# Fitting a nanobody to a putative DNA polymerase beta subunit

Our target was a putative DNA polymerase beta subunit from Planctomycetota, possibly just one domain of the protein.

Target sequence: MTRKERFYTVIESNKEYLRELGVISIGIFGSVVRGEDSEHSDYDILVELKKEEKTFRAFTSLCDFLEKNLGNNYELITKESLSPHIGPHRLEEIENVKITS

Starting nanobody, numbered sequentially rather than by an antibody scheme: EVQLVESGGGLVQPGGSLRLSCAASGRTNRSGLMAWFRQAPGQEREFVAGINVPFGDTLYADSVRGRFTNSRDNSKNTLYLQMNSLRAEDTAVYYCAAGTVSDDSDSYRREDMNYWGQGTLVTVSS

The two are predicted to dock like this:
């Protein structure tokens, strides 16, 4: 099972929990999405949260979830922290899973 | 584990400006709070400025509000403190700190900070 396949399996199996946390969408980019990853590569993860769930508790709960299911080799980026500092190339490769709606 | 390395300290005249940097490395995912603290001789470390990493909100101690600006470059995982209109009472060792987020978004308590840098000395003197 590739790291990309593991990511999607984890997300798809846990959609109800992610919905309860207020996740609108969650996806990967970077080396994992391009198939260029190694066993030590980080998952580069982008998350979009509902406005009312942009809370530290939701963020921390999501970190707990990712660590439990994917291990510690990830970087979690919220949509709010993205626009000033991410290049357009990262946006084009994002493979999102819609969680809510 | 998170490693924090401060830089940019030095000697500056009253009214001058200085920019501090804090480079963060390692497993920074749970460190949703980043902050600057400072410690003058014979004093306890006090909060200066903080930022919540996921959402970009900033908070400042009353003594520095309007003079200091906290900001972060996510692409470099680096926290900055722009210090303007410096005063003699700003003389201190400045520490970068990182902590886990909490439901209390206004709490940058010293005991909630899990990781600390080695500090960088700022001296404001004529």
């Amino acid at each position: 099972m590739t790291r990309k396949e593991r990511f999607y399996t984890v997300i798809e199996s846990n959609k109800e929990y992610l919905r309860e946390l207020g996740v609108i969408s969650i996806g990967i980019f970077g080396s994992v999405v391009r198939g260029e990853d190694s066993e030590h590569s980080d998952y580069d993860i982008l998350v979009e949260l509902k406005k009312e769930e942009k809370t530290f508790r939701a963020f921390t709960s999501l970190c707990d979830f990712l660590e439990k299911n994917l291990g510690n080799n990830y970087e979690l980026i919220t949509k709010e922290s993205l626009s000033p500092h991410i290049g357009p190339h990262r946006l084009e490769e994002i493979e999102n899973v819609k969680i809510t709606s | 584990e998170v490693q924090l390395v401060e830089s940019g300290g030095g000697l500056v005249q009253p009214g001058g400006s200085l920019r501090l940097s804090c480079a963060a490395s390692g497993r920074t995912n749970r460190s949703g709070l980043m902050a600057w603290f400072r410690q003058a001789p014979g004093q306890e470390r006090e909060f200066v400025a903080g930022i919540n990493v996921p959402f970009g909100d900033t908070l400042y101690a009353d003594s520095v509000r309007g003079r200091f600006t906290n900001s972060r470059d996510n692409s470099k995982n680096t926290l900055y403190l722009q210090m303007n209109s410096l005063r003699a009472e700003d003389t201190a060792v400045y520490y970068c700190a990182a902590g886990t987020v909490s439901d209390d978004s206004d709490s940058y308590r010293r005991e909630d900070m899990n990781y600390w840098g080695q500090g960088t000395l700022v001296t404001v003197s004529s």

The site combined a helical face, running from target F56 to E67, with strand residues including L49, Y74 and T78. The nanobody approached it with all three binding loops, the CDRs. Every structure and outcome here was computed, not measured, with changes in binding reflecting a model's prediction for each mutant's interface. We compared each mutant with the incumbent, the best design so far.

## 1. F55→K and S105→N

With F55→K in CDR2 and S105→N in CDR3, the modelled interaction got weaker. Binder F55 had rested against target L49, K54, T55 and T78, whereas S105 only grazed target F56. Lysine plausibly suited that ring's berth poorly, but the mutant could not be placed reliably.

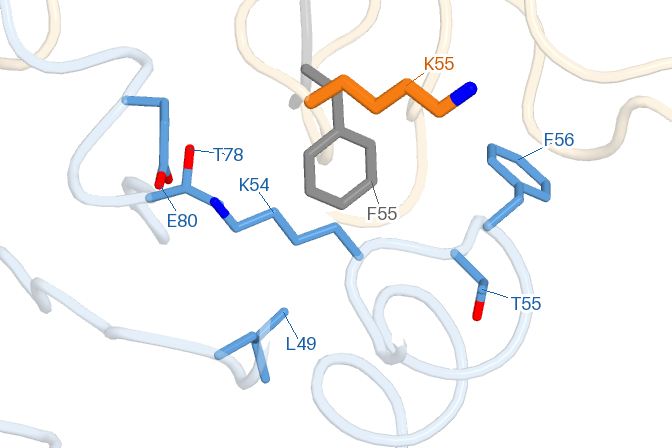
F55→K beside target L49, K54, T55 and T78, with the old side chain gray, the new one orange and target residues blue. Throughout, dashed lines are the polar contacts of just the one model drawn; only those that persist from model to model count as bonds in the text.

## 2. V53→Y, V101→I and S105→V

Combining V53→Y, V101→I and S105→V gave a lower rank. Binder V53 had brushed target S81, while V101 leaned on target F56 with S105 nearby. Every replacement added bulk, so crowding was possible, though the pose was too uncertain to tell.

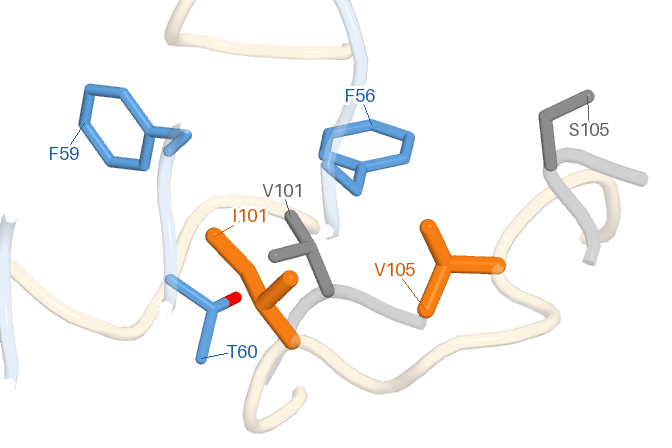
V101→I and S105→V near target F56, F59 and T60.

## 3. P54→S and D103→G

The pair P54→S and D103→G also ranked lower. Binder P54 had packed against target F59 and hydrogen-bonded through its backbone to T78; D103 had formed a salt bridge with target R57. No dependable pose emerged. Both replacements favored flexibility, which may have loosened the loops.

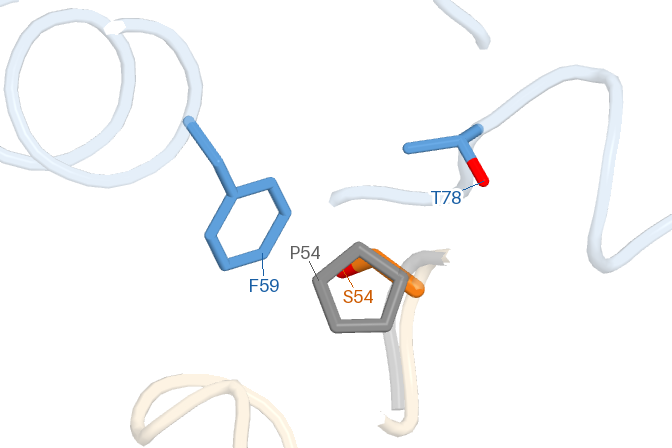
P54→S, laid onto the earlier pose, with target F59 and T78.

## 4. V101→S, S105→D and D106→L

After V101→S, S105→D and D106→L, the modelled interaction got much stronger, giving us a new incumbent. Binder S101 withdrew to a light touch on target F56, but D105 settled against target T55 and F56, hydrogen-bonding to the latter's backbone. Binder D103 added a backbone bond to target R57, while position 106 still lacked a steady partner. CDR3 seemed better seated, though no single replacement could claim the credit.

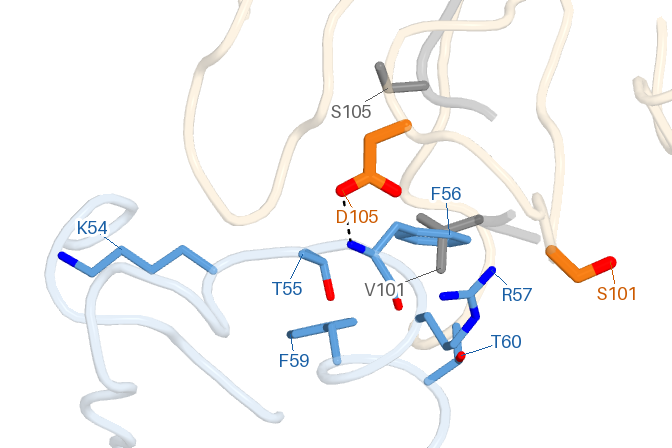
S105→D and V101→S around target T55, F56 and R57.

## 5. R30→K and L33→I

In CDR1, R30→K and L33→I made the modelled interaction much weaker. Binder R30 had formed salt bridges with target D64 and E67, and L33 had packed on target F56. Charge and hydrophobicity were preserved, hinting that shape mattered, but there was no trustworthy pose to inspect.

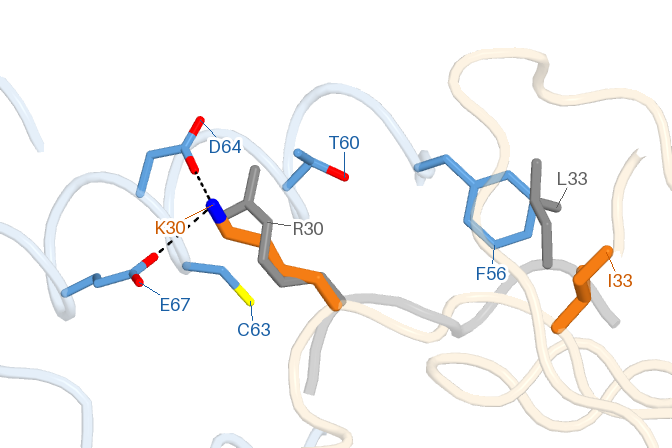
R30→K and L33→I with target F56, D64 and E67.

## 6. F55→Y and D105→E

The mutant carrying F55→Y and D105→E ranked far lower. One replacement added a hydroxyl to the well-packed CDR2 ring; the other lengthened the acid bonded to target F56's backbone. Either could have spoiled a close fit, and the placement remained unresolved.

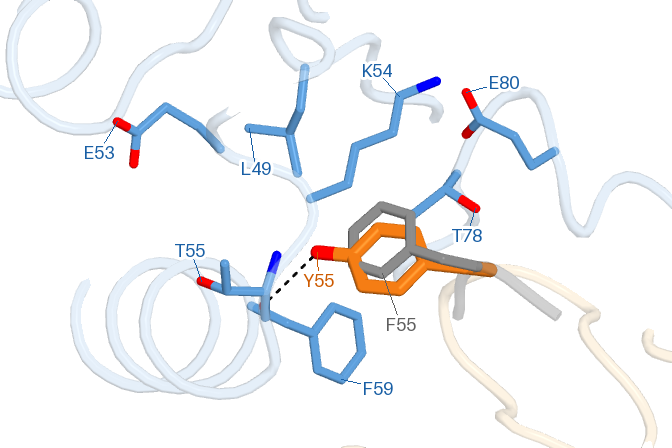
F55→Y among target L49, K54, T55 and T78.

## 7. F55→W and S101→V

Next came F55→W with S101→V, and the modelled interaction got weaker. Tryptophan kept phenylalanine's partners and bonded to target T55's backbone, while valine returned to target F56. However, binder D103 lost its backbone bond to target R57, and D105 left target T55. That shift in CDR3 may have outweighed the gains.

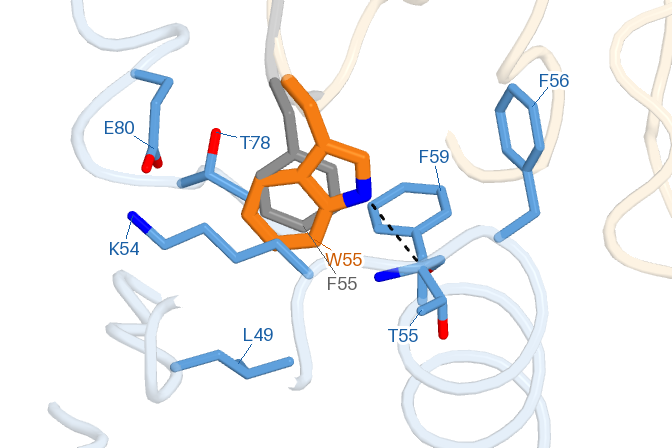
F55→W with target L49, K54, T55, T78 and E80.

## 8. L33→I and F55→Y

Pairing L33→I with F55→Y lowered the rank. Tyrosine bonded to target T55's backbone but gave up target E80. Isoleucine, branching closer to the main chain than leucine, lost hold of target F56, and CDR3 again shed contacts with target T55 and R57. The lost packing was a plausible cost.

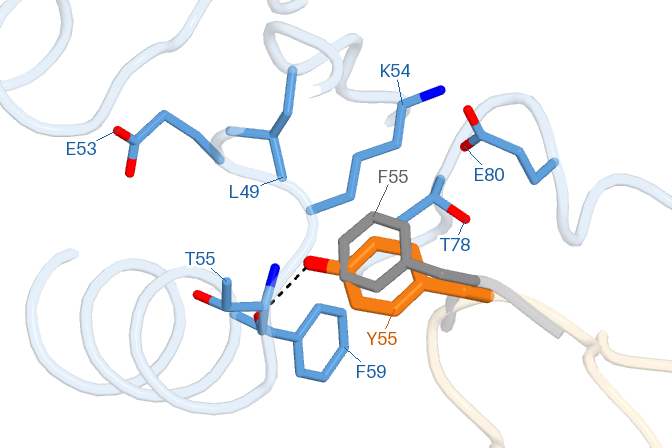
F55→Y beside target T55, T78 and E80.

## 9. R27→N, T100→Y and D105→E

A much weaker modelled interaction followed R27→N, T100→Y and D105→E. Binder positions 27 and 100 had made only glancing contacts in the incumbent, and gained nothing firm. The clearest loss was at 105, where glutamate kept neither aspartate's packing nor its bond to target F56, suggesting that the extra carbon misplaced the carboxylate.

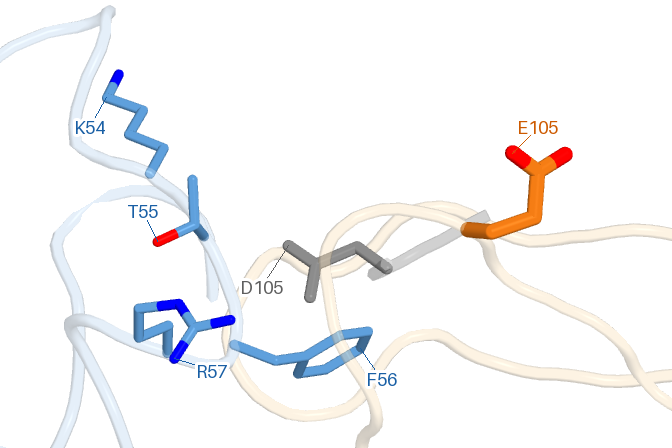
D105→E near target T55, F56 and R57.

## 10. G32→E, F55→V and T100→Q

Together, G32→E, F55→V and T100→Q ranked far lower and left the pose in doubt. Valine offered much less surface than the ring that had reached from target L49 to E80. Glutamate also put bulk and charge where glycine had skimmed target F56, so the cause stayed ambiguous.

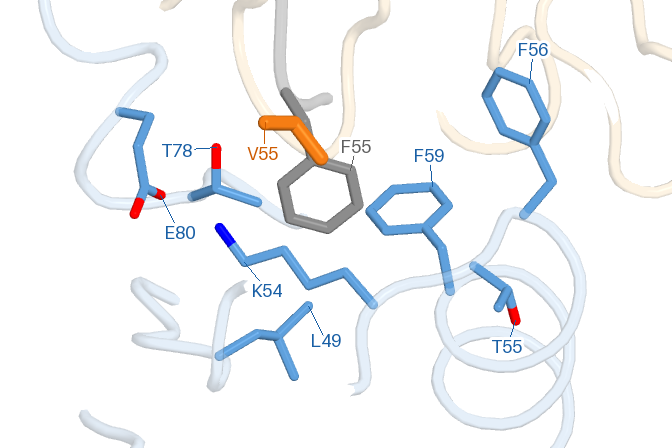
F55→V with target L49, F56, T78 and E80.

## 11. R30→K and D103→Y

With R30→K and D103→Y, the rank hardly moved, and the incumbent stayed. Lysine preserved the salt bridges to target D64 and E67. Tyrosine gave up the salt bridge to target R57 but kept the backbone bond. Apparently either positive side chain served at 30, casting suspicion on L33→I in mutant 5.

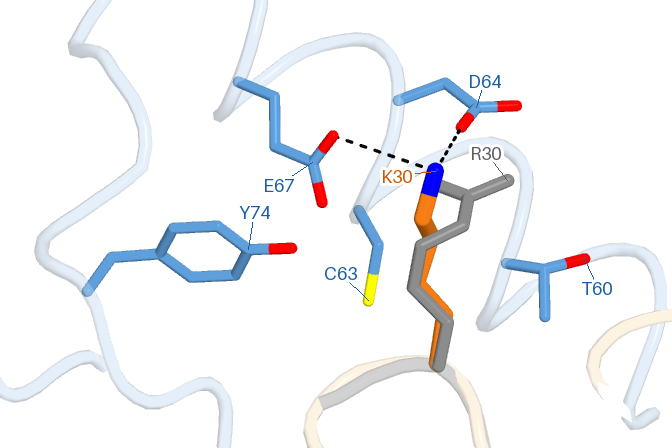
R30→K facing target C63, D64 and E67.

## 12. G32→S, P54→V and S101→T

The replacements G32→S, P54→V and S101→T left the modelled interaction much weaker. All three binder positions had touched target F56, with proline also resting on F59. Added bulk or lost rigidity might have been responsible, but no credible pose was available to distinguish them.

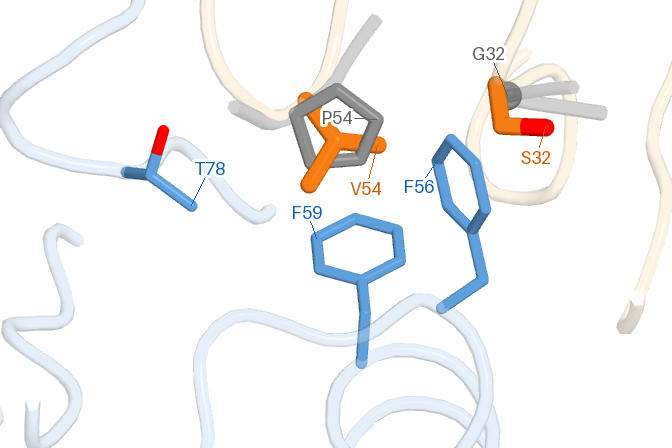
P54→V and G32→S near target F56, F59 and T78.

## 13. N52→F and D103→Q

For N52→F with D103→Q, the modelled interaction got stronger, and this mutant became the incumbent. Where asparagine had grazed target F56, phenylalanine packed against both F56 and F59, a natural match of aromatic surfaces. Glutamine let go of target R57, but binder D104 took over the salt bridge, perhaps cushioning that loss.

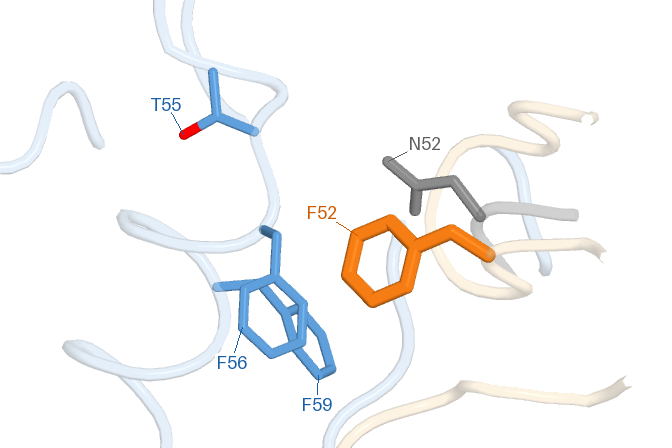
N52→F with target T55, F56 and F59.

## 14. S31→L and F55→W

Adding S31→L and F55→W left the rank essentially unchanged, so neither was kept. Leucine just reached target F59. Tryptophan traded target T55 for F59, while binder F52 made the opposite trade. The rings seemed to redistribute their packing without net benefit.

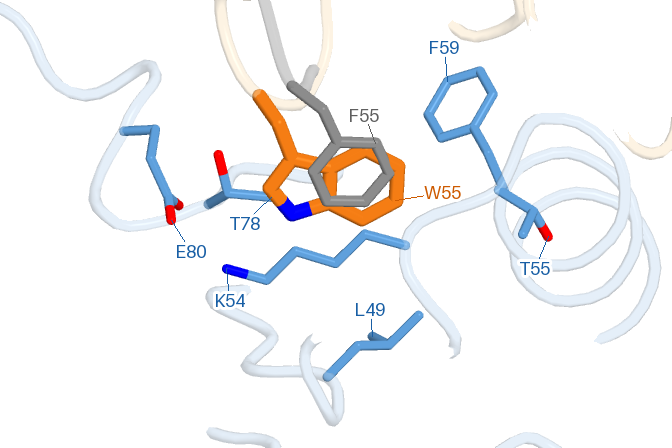
F55→W among target L49, T55, F59 and T78.

## 15. R27→Y and S31→L

This time R27→Y accompanied S31→L, and the mutant ranked higher, becoming the incumbent. Arginine had paired with target D42 and bonded to N72's backbone. Tyrosine instead packed along target E67 and N72 and hydrogen-bonded to E67, while binder N29 picked up N72's backbone. Leucine again only brushed target F59, making tyrosine the likelier contributor, though it was never tested alone.

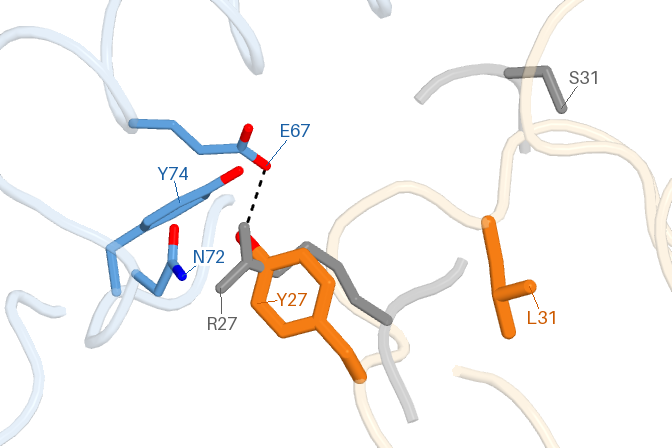
R27→Y and S31→L, with the old binder laid onto the new pose, near target E67, N72 and Y74.

## 16. F52→N, F55→W and T100→E

The modelled interaction got stronger with F52→N, F55→W and T100→E, and all three were carried forward. The restored asparagine packed on target F56, while tryptophan regained target T55 and bonded to its backbone. Glutamate found no steady partner, but neighboring binder S101 now packed on target F59 and hydrogen-bonded to T60 and F56's backbone. Tryptophan's mixed history suggested that its value depended on the surrounding residues.

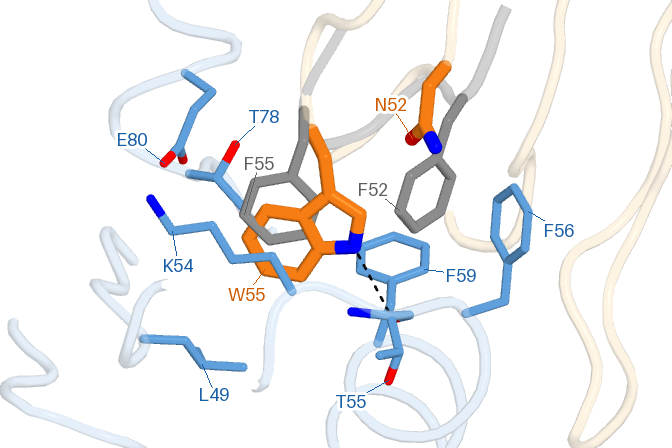
F55→W and F52→N with target L49, T55, F56 and T78.

## 17. N29→L and S102→A

Introducing N29→L and S102→A sent the rank far lower. Asparagine had packed on target Y74 and bonded to its backbone; leucine, unable to make that side-chain bond, lay against target F59 instead. Binder Y27 lost target E67 and N72, and position 102 lost its backbone bond to target T60. Both loops appeared to have slipped.

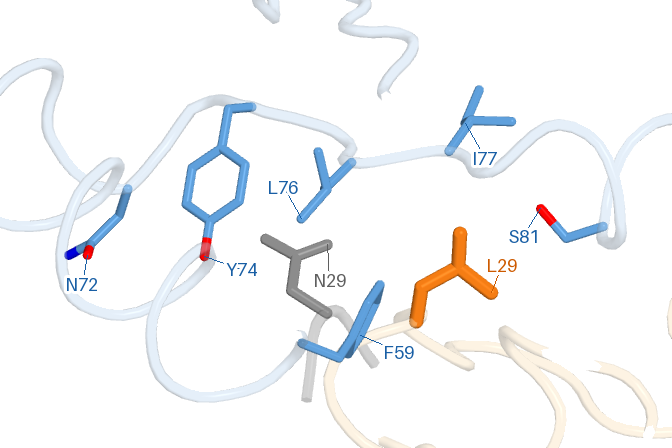
N29→L with target F59, N72 and Y74.

## 18. P54→F and S102→Q

Under P54→F and S102→Q, the modelled interaction got much weaker. Phenylalanine kept proline's contacts and added packing on target T78, but glutamine lost the bond to target T60. Binder W55, S101 and Q103 also lost hydrogen bonds, to target T55, F56 and S61 respectively. The larger side chains may have disturbed this network.

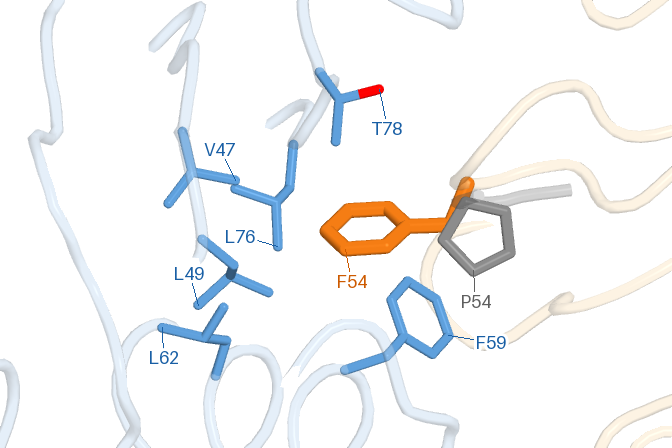
P54→F among target L49, F59, L76 and T78.

## What the target favored

Mutant 16 was the best design, ranking far higher than the start with a confidently predicted interface.

Final sequence: EVQLVESGGGLVQPGGSLRLSCAASGYTNRLGLMAWFRQAPGQEREFVAGINVPWGDTLYADSVRGRFTNSRDNSKNTLYLQMNSLRAEDTAVYYCAAGESSQDDLSYRREDMNYWGQGTLVTVSS

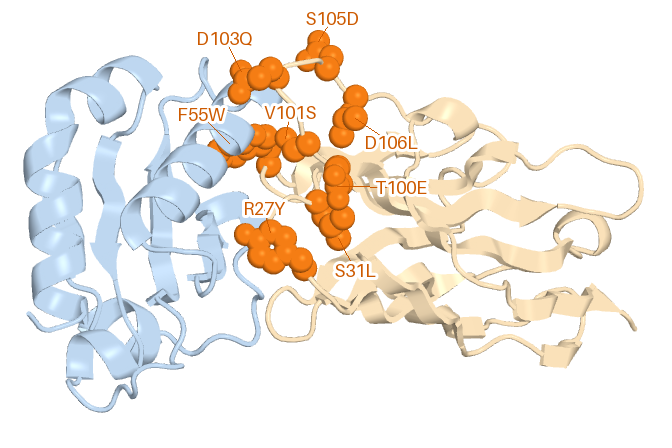
The final complex, with the target pale blue, the binder pale orange and side chains that differ from the start as orange spheres.

In CDR1, the predictions favored tyrosine at 27 along target E67 and N72, asparagine at 29 bonding to target Y74's backbone, a positive charge at 30 facing target D64 and E67, and leucine at 33 on target F56. In CDR2, they favored proline at 54 against target F59 and a large ring at 55 beside target L49 and T78, either phenylalanine or, in suitable company, tryptophan.

In CDR3, polar S101, S102 and Q103 supplied hydrogen bonds along target F56, T60 and S61. Binder L106 finally packed on target F56, while D105, though retained, was no longer a main contact.

The predictions argued against isoleucine at 33, replacing P54, lysine, valine or tyrosine at 55, glutamate at 105, and disturbing N29 or S102. Since these replacements always came in combinations, each warning remained an inference. Overall, the favored binder covered the target's hydrophobic patches while keeping the surrounding hydrogen bonds in place.